Target, a HEAT repeat domain-containing protein from Paenibacillaceae: MSDLKPVNAQIMKLGSPDAGEAMGALQILKNQGEQVIPALLEQLNSADDSIRTMIVVVLGEMGHKAAGSAEQVAALLLENNEQLRMASALTLTRMGMESISSLQKLLHADNRKACFWAAWAMSFLDPGQVDDSAIECLRQHREQPDSPIEAFAAEEALAKVLARKIQS

Starting nanobody, numbered sequentially along the chain: QVQLVESGGGLVQAGGTLKLSCAASGSLAFFDIMAWYRQAPGKQRELVASITSIGLTNYADSVKGRFTISKDNAENTLYLRMNSLKPEDTAVYYCKAENTWLKGGADYWGQGTQVTVSS

Predicted starting complex, target first:
């Protein structure tokens, strides 16, 4: 294992006030692949939310190669940061089927935003597992969204889930 | 430095097709929203289509069903495929990208590409 000091320095650049530097760090870490995942997960626990969001984006760009991180990424849906929640939900869909068990735990969480984004992500992975209570969570966020993105996400997820129920 | 460069504009007859490209200087995953805007002579700049980091698209009513926004993360490029072009689509088309969650994040604009649709 090579020295992780250069990897940790790249991770911290994800939060740079210089947008070109932050964008460059994202590209470098994405291209380095699986070997940087342990360092990314370590920093996910201690960095500020801007860096944490960018770490999650890097994991999503790695896709199924980062699927071992699904439980840690799913836990972020419970946090009070909408950008972090959205990035985490997308990353979970890109990680694939290994995300399903972590998402299932959140479909019935008391945290309504976590429920919403978990249901959204599940609608891409296995819409048949979005049950009636999770469908109601999607409907509530369609009716009273916090943003236009949330409204569109709710509509898309409901379409997938309801189409699957008709076919079954 | 964050740069966006549009290409693919030109002169086309009504009913024709064009594909606009917007090349970014780095990964598109850096942006939480990317969009195409247009500005016709004497008019205000208007949203044409947008795509979010999670892949959700939105279209202006005037282009829905005719235009498709997409992105290619491997090529760091945003696209606008324009079918069934009308003279009313004549405008300068601008690529926009946003990063709203980083301390230094901002709105970024390209310089624009001219689309002219002849009747």
């Amino acid at each position: 294992m090579s020295d992780l000091k250069p990897v940790n320095a790249q991770i911290m650049k994800l939060g740079s006030p210089d947008a070109g530097e932050a964008m460059g760090a994202l590209q470098i870490l994405k291209n380095q692949g699986e070997q940087v995942i342990p360092a990314l997960l370590e920093q996910l626990n201690s960095a500020d939310d801007s860096i944490r969001t960018m770490i999650v984006v890097v994991l999503g760009e790695m896709g199924h190669k980062a699927a071992g991180s699904a439980e840690q990424v799913a836990a972020l849906l419970l946090e009070n940061n909408e950008q972090l929640r959205m990035a985490s939900a997308l990353t979970l869909t890109r990680m694939g089927m290994e995300s399903i068990s972590s998402l299932q735990k959140l479909l019935h969480a008391d945290n309504r935003k976590a429920c919403f984004w978990a249901a959204w992500a599940m609608s891409f992975l296995d819409p048949g597992q979005v049950d009636d209570s999770a469908i109601e969570c999607l409907r509530q966020h369609r009716e009273q969204p916090d943003s236009p993105i949330e409204a569109f996400a709710a509509e898309e997820a409901l379409a997938k889930v309801l189409a699957r129920k008709i076919q079954s | 430095q964050v740069q966006l460069v549009e290409s693919g504009g030109g002169l086309v007859q009504a009913g024709g097709t064009l594909k606009l490209s917007c090349a970014a200087s780095g990964s598109l995953a850096f942006f939480d929203i990317m969009a195409w805007y247009r500005q016709a002579p004497g008019k205000q700049r208007e949203l044409v289509a947008s795509i979010t980091s999670i892949g959700l698209t939105n279209y202006a009513d005037s282009v829905k069903g005719r235009f498709t926004i997409s992105k290619d993360n491997a090529e760091n490029t945003l696209y606008l495929r324009m079918n069934s072009l009308k003279p009313e689509d004549t405008a300068v088309y601008y690529c926009k990208a946003e990063n709203t969650w980083l301390k230094g994040g901002a709105d970024y604009w390209g310089q624009g590409t001219q689309v002219t649709v002849s009747s």

The site is mostly helical. The binder's CDR1 lies against target Ala19, Ala22, Met23, Leu26, Met54 and Glu61. CDR2 meets a hydrophobic patch around target Trp117, Trp120, Ile149 and Phe152, while CDR3 covers target Ser50, Thr53, Met54 and Gln83 and also reaches Ala19. None of these binders has been made or tested, so all structures and outcomes are computed. Each round mutates the incumbent, the best design so far.

## Round 1: G26A

G26A gives a much worse predicted binder. Gly26 in CDR1 only grazes target Met23 and Gln27, yet with alanine there is no reliable bound model. The contacts don't explain this, though the loop may need a backbone shape that comes easily to glycine.

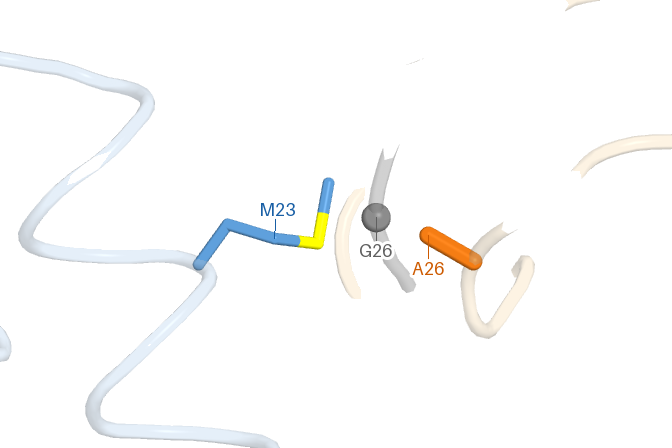
G26A near target Met23, with the old side chain gray, the new one orange and target residues blue. In every panel, a dashed line is a polar contact in that particular model; only those that persist from model to model count as bonds in the text.

## Round 2: A29H/L102M

Applied to the incumbent, A29H/L102M is predicted to strongly disfavor binding. Ala29 in CDR1 rests against target Glu61, and Leu102 in CDR3 against target Ser50 and Met54. The variant cannot be placed with confidence. Histidine adds bulk and methionine swaps a branched side chain for a flexible one, but either could be responsible.

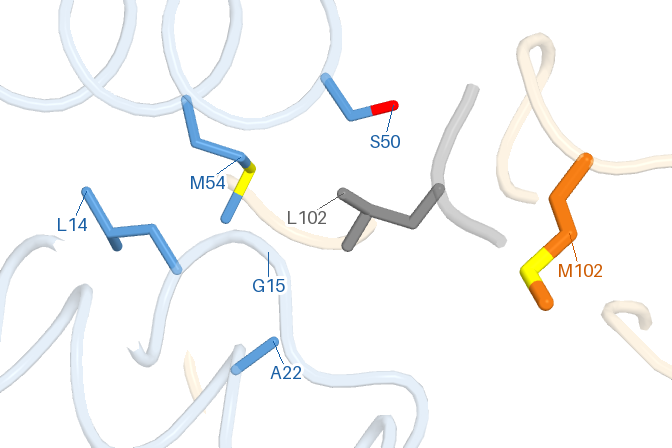
L102M overlaid on the earlier pose, near target Gly15, Ser50 and Met54.

## Round 3: L56Y

The modelled interaction of the L56Y variant is far stronger than the incumbent's. Leu56 in CDR2 touches target Ile149, Phe152, Ala153 and Glu156. Tyrosine keeps the first two, gives up the others and reaches target Pro148. Its flat ring probably fits the proline and phenylalanine rings better than leucine does. L56Y is carried forward.

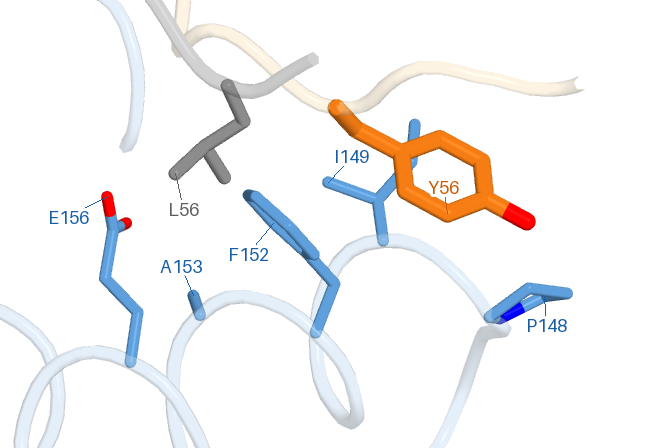
L56Y beside target Pro148, Ile149, Phe152, Ala153 and Glu156.

## Round 4: S27W

If the binder takes on S27W, its engagement with the target will likely be impaired. In the incumbent, Ser27 of CDR1 hydrogen-bonds to target Glu61. Tryptophan instead lies against target Leu26, Gln27 and Lys30 and hydrogen-bonds to Gln27. Elsewhere, binder Leu102 gains target Ala19 and Ala22, while binder Val2 loses Ala19. The large ring may shift the binder enough to outweigh its new contacts.

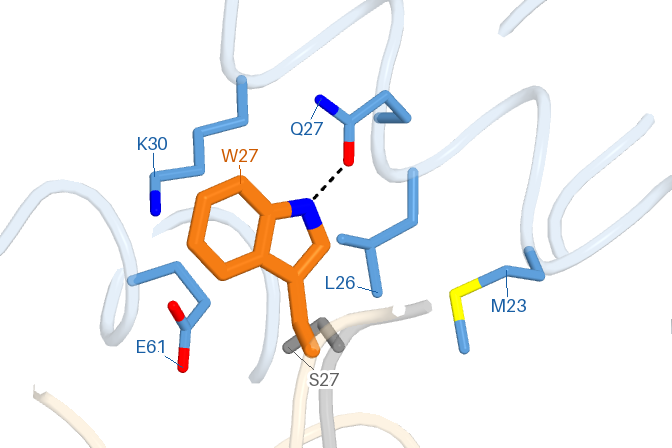
S27W with target Leu26, Gln27, Lys30 and Glu61.

## Round 5: F31P

F31P makes for a far worse binder in the predictions. Phe31 in CDR1 lies on target Met23, a favorable pairing of aromatic ring and sulfur-containing side chain. With proline, no convincing complex emerges. It removes the ring and restricts the backbone, and both could matter.

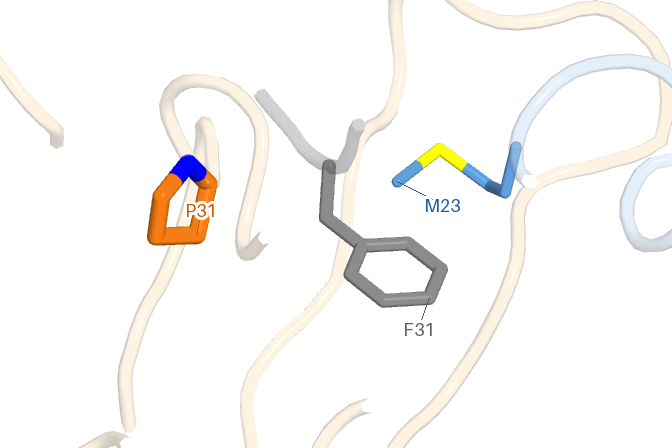
F31P next to target Met23.

## Round 6: F31L/Y108R

On the incumbent, F31L/Y108R is expected to weigh heavily against binding. Phe31 covers target Met23 and Tyr108 in CDR3 covers target Ala19, and the variant has no dependable pose. Two aromatic rings leave nonpolar partners at once, one replaced by a charge, so the cost cannot be assigned to either.

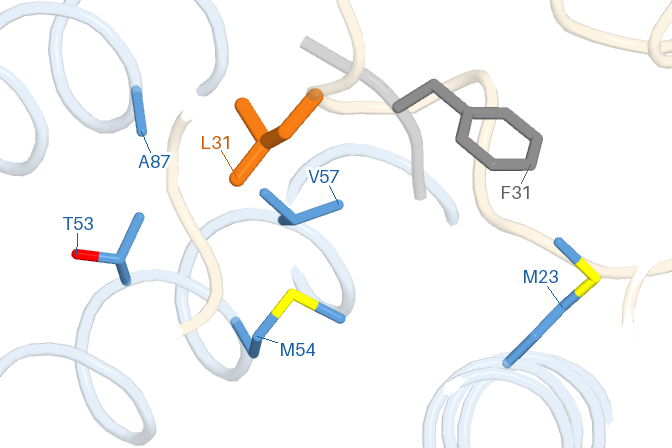
F31L overlaid on the earlier pose, near target Met23, Met54 and Val57.

## Round 7: K103Y

The K103Y variant loses a great deal of predicted strength against the incumbent. Lys103 in CDR3 only brushes target Ser50, but tyrosine leaves the binder without a credible placement. So light a contact doesn't explain the loss. Perhaps the loop cannot accommodate a rigid ring here.

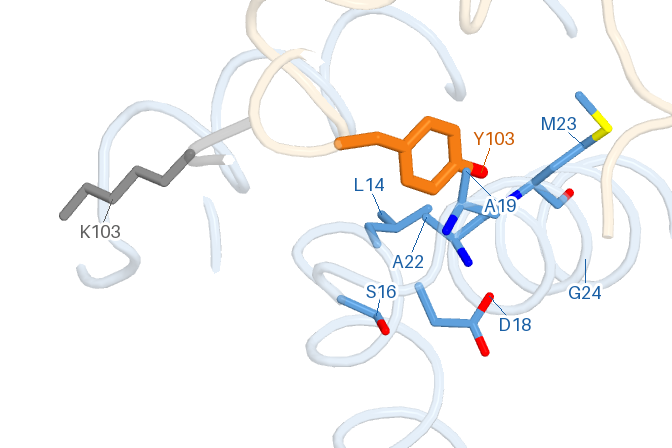
K103Y overlaid on the earlier pose, near target Ser16, Asp18, Ala19 and Met23.

## Round 8: Y56L/N58Y

With Y56L/N58Y, engagement will likely be badly impaired. Back as leucine, binder position 56 keeps target Ile149 and Phe152 but loses Pro148. Binder position 58, also in CDR2, makes no lasting contact as either residue. Binder Ile54 gains target Leu90, and binder Trp101 loses target Val57. Round 3 suggests the reversion could account for the drop, and a tyrosine at 58 does not make up for it.

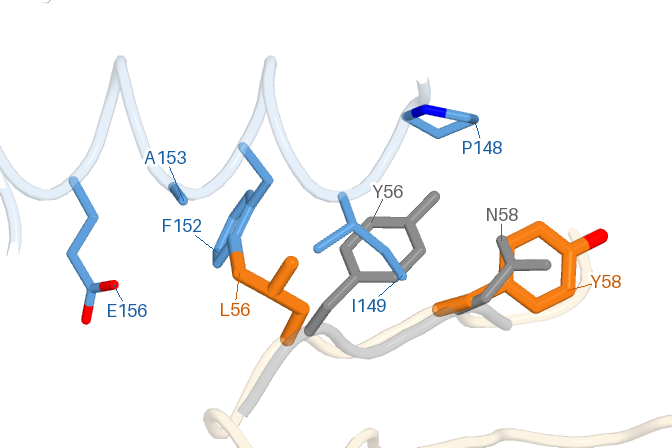
Y56L/N58Y with target Pro148, Ile149 and Phe152.

## Round 9: I54G

I54G yields a much poorer predicted binder. Ile54 in CDR2 nestles against target Trp117, Trp120 and Ile149, and the glycine variant has no trustworthy bound structure. Removing the side chain presumably leaves this hydrophobic patch unfilled and may also loosen the loop.

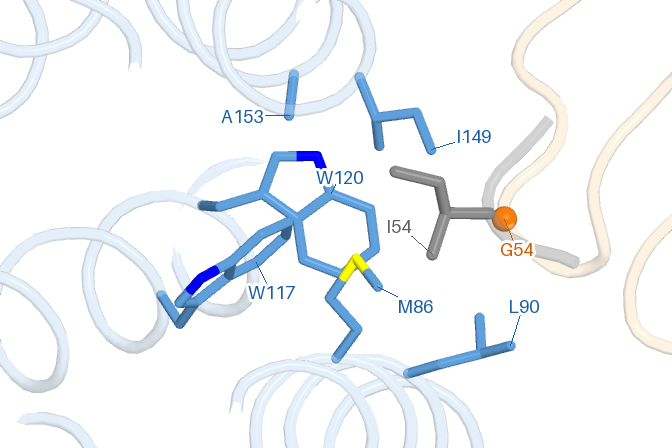
I54G overlaid on the earlier pose, near target Trp117, Trp120 and Ile149.

## Round 10: Y56K

Applied to the incumbent, Y56K sharply disfavors modelled binding. The binder's tyrosine ring no longer covers target Pro148, Ile149 and Phe152, and the complex becomes uncertain. A flexible, charged lysine seems a poor match for these nonpolar residues. Together with the leucine results, this points to a preference for a ring.

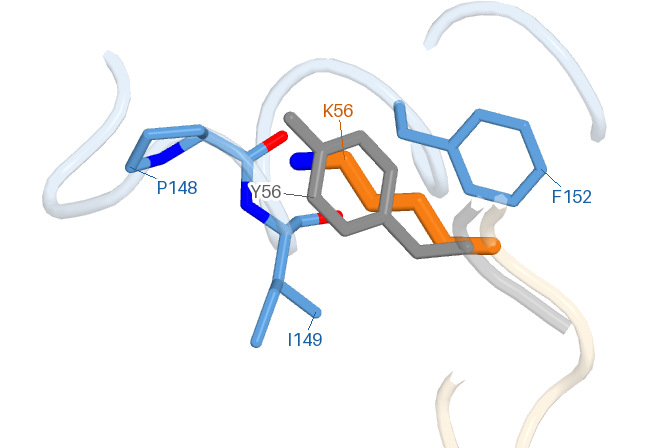
Y56K overlaid on the earlier pose, beside target Pro148, Ile149 and Phe152.

## Round 11: A106L

The interaction made by the A106L variant is predicted to gain strength over the incumbent. Ala106 in CDR3 has no consistent contact, whereas leucine reaches target Ala19. The longer side chain probably buries nonpolar surface that alanine cannot reach. A106L joins L56Y in the incumbent.

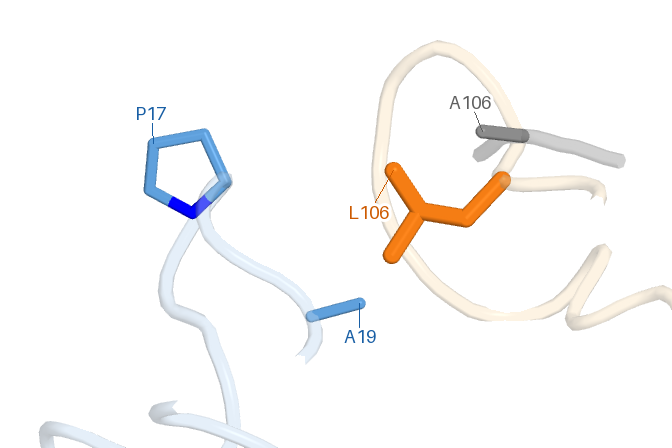
A106L near target Pro17 and Ala19.

## Round 12: L102N

If the binder takes on L102N, its engagement will likely suffer. Leu102 in CDR3 now sits against target Gly15. Asparagine hydrogen-bonds to the backbone of target Gly15 and Ser16, and binder Leu106 picks up target Pro17. The new bonds may not repay the cost of stripping water from an amide and giving up hydrophobic contact.

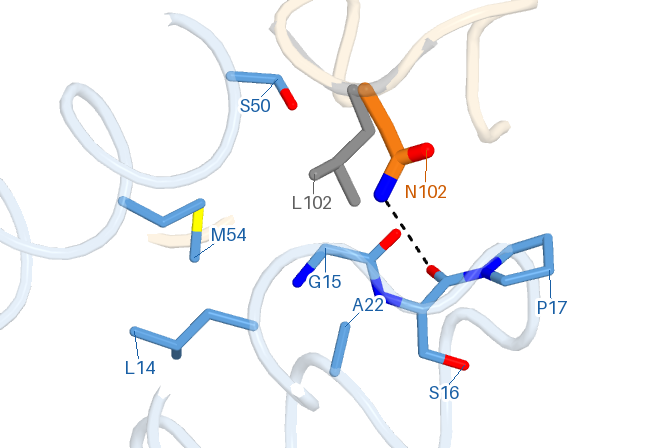
L102N with target Gly15, Ser16 and Pro17.

## Round 13: S53N

S53N gives a worse predicted binder. Ser53 in CDR2 just skims target Leu90, while asparagine presses against it. That puts a polar amide on a side chain with no hydrogen bond to offer, which may be why closer contact does not help.

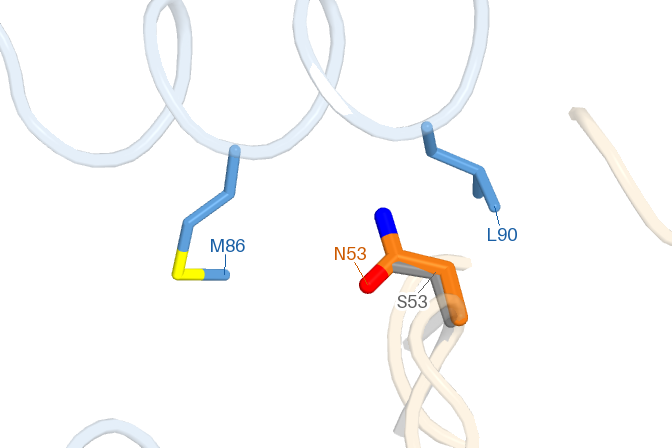
S53N near target Met86 and Leu90.

## Round 14: G26I

In the incumbent, G26I is computed to disfavor binding. Isoleucine turns glycine's faint contact with target Met23 into real packing, but binder Phe31 loses Met23 and binder Val2 loses target Ala19. The new contact apparently comes at the expense of existing ones. Alanine cost more in round 1, on an earlier design, so the trouble seems to be replacing glycine rather than size alone.

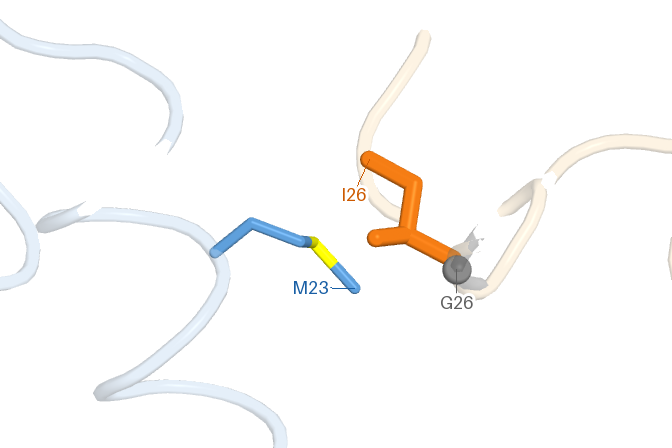
G26I next to target Met23.

## Round 15: L106I

The L106I variant keeps about the predicted strength of the incumbent. Both side chains reach from CDR3 to target Ala19, suggesting that nonpolar bulk matters more here than where the chain branches. Leucine stays.

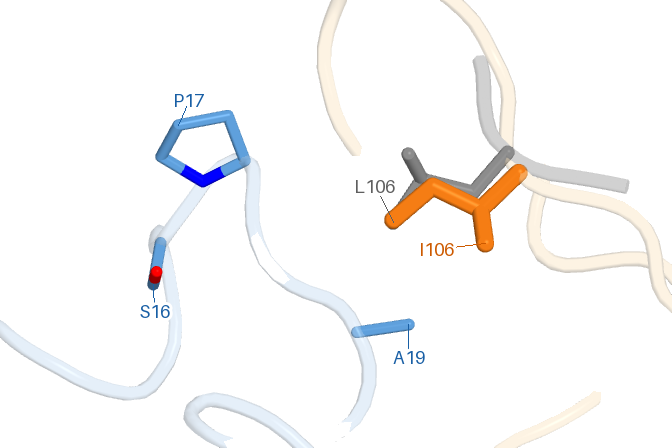
L106I near target Ser16, Pro17 and Ala19.

## Round 16: F31W/W101Y

If the binder takes on F31W/W101Y, its engagement will likely be enhanced. Trp31 in CDR1 lies on target Met23 as phenylalanine did. Tyr101 in CDR3 retains tryptophan's backbone hydrogen bond to target Ser50 and its packing against target Thr53, Met54, Val57 and Gln83. Binder Leu102 gains target Met54, and binder Leu106 gains target Pro17. Resizing the rings may let the loops settle more closely, but neither mutation can be credited alone. Both are carried forward.

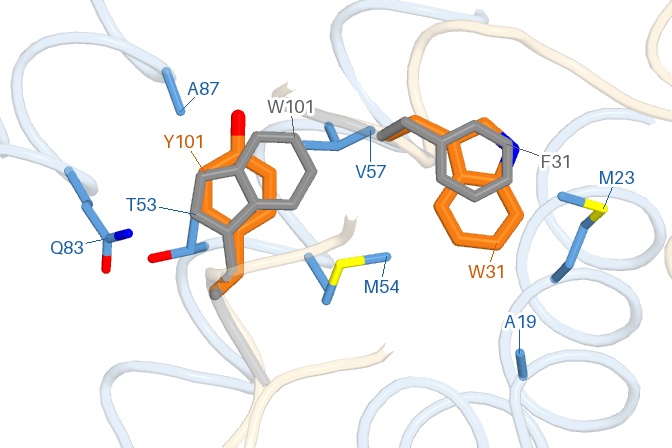
F31W/W101Y with target Met23, Thr53, Met54, Val57 and Gln83.

## Round 17: S27A

S27A brings no real change in predicted binding. The CDR1 serine's hydrogen bond to target Glu61 disappears, and alanine only grazes target Leu26, Gln27 and Glu61. That bond seems to be worth little, so tryptophan's cost in round 4 more plausibly came from its bulk. Serine stays.

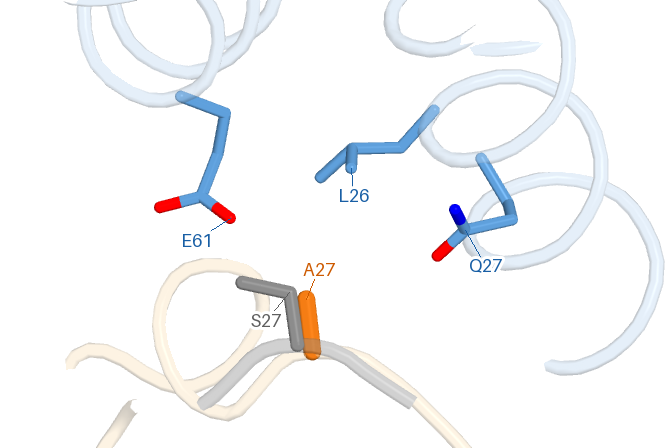
S27A near target Leu26, Gln27 and Glu61.

## The resulting design

The best design overall carries F31W/L56Y/W101Y/A106L: QVQLVESGGGLVQAGGTLKLSCAASGSLAFWDIMAWYRQAPGKQRELVASITSIGYTNYADSVKGRFTISKDNAENTLYLRMNSLKPEDTAVYYCKAENTYLKGGLDYWGQGTQVTVSS

It is predicted to bind far better than the starting nanobody, with a confidently modelled interface.

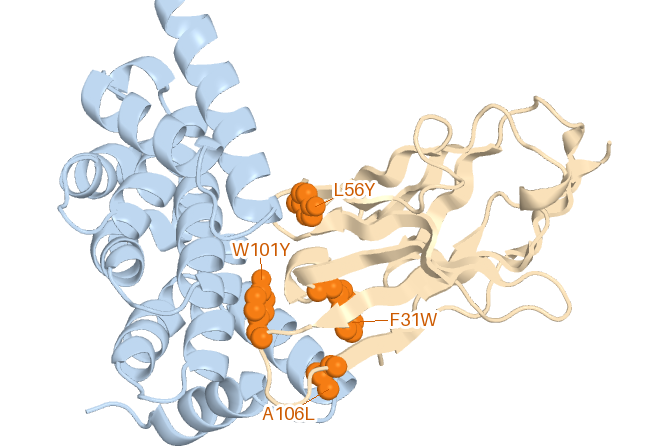
The whole final complex, with the target pale blue, the binder pale orange and side chains that differ from the start as orange spheres.

## What this target wants

The predictions favor hydrophobic and aromatic side chains across all three loops. In CDR2, that means isoleucine at 54 against target Trp117, Trp120 and Ile149, and tyrosine at 56 against target Pro148, Ile149 and Phe152. In CDR1, they favor an aromatic at 31 on target Met23, glycine at 26 and a small residue at 27. Binder Phe30 also covers target Ala22, Met23, Leu26 and Met54, though it was never varied.

In CDR3, they favor an aromatic at 101 over target Thr53, Met54, Val57 and Gln83, with Tyr101 and Trp31 supported only as a pair. Leucine suits 102, and leucine or isoleucine at 106 reaches target Ala19, which binder Tyr108 also touches. Binder Thr100 hydrogen-bonds to target Gln83, but its contribution is untested.

The predictions disfavor glycine at binder position 54, lysine at 56, proline at 31, tryptophan at 27, tyrosine at 103 and asparagine at 53 or 102. Several weaker predicted binders gained contacts or hydrogen bonds, so judge a new contact by whether its chemistry suits the partner and by what it displaces.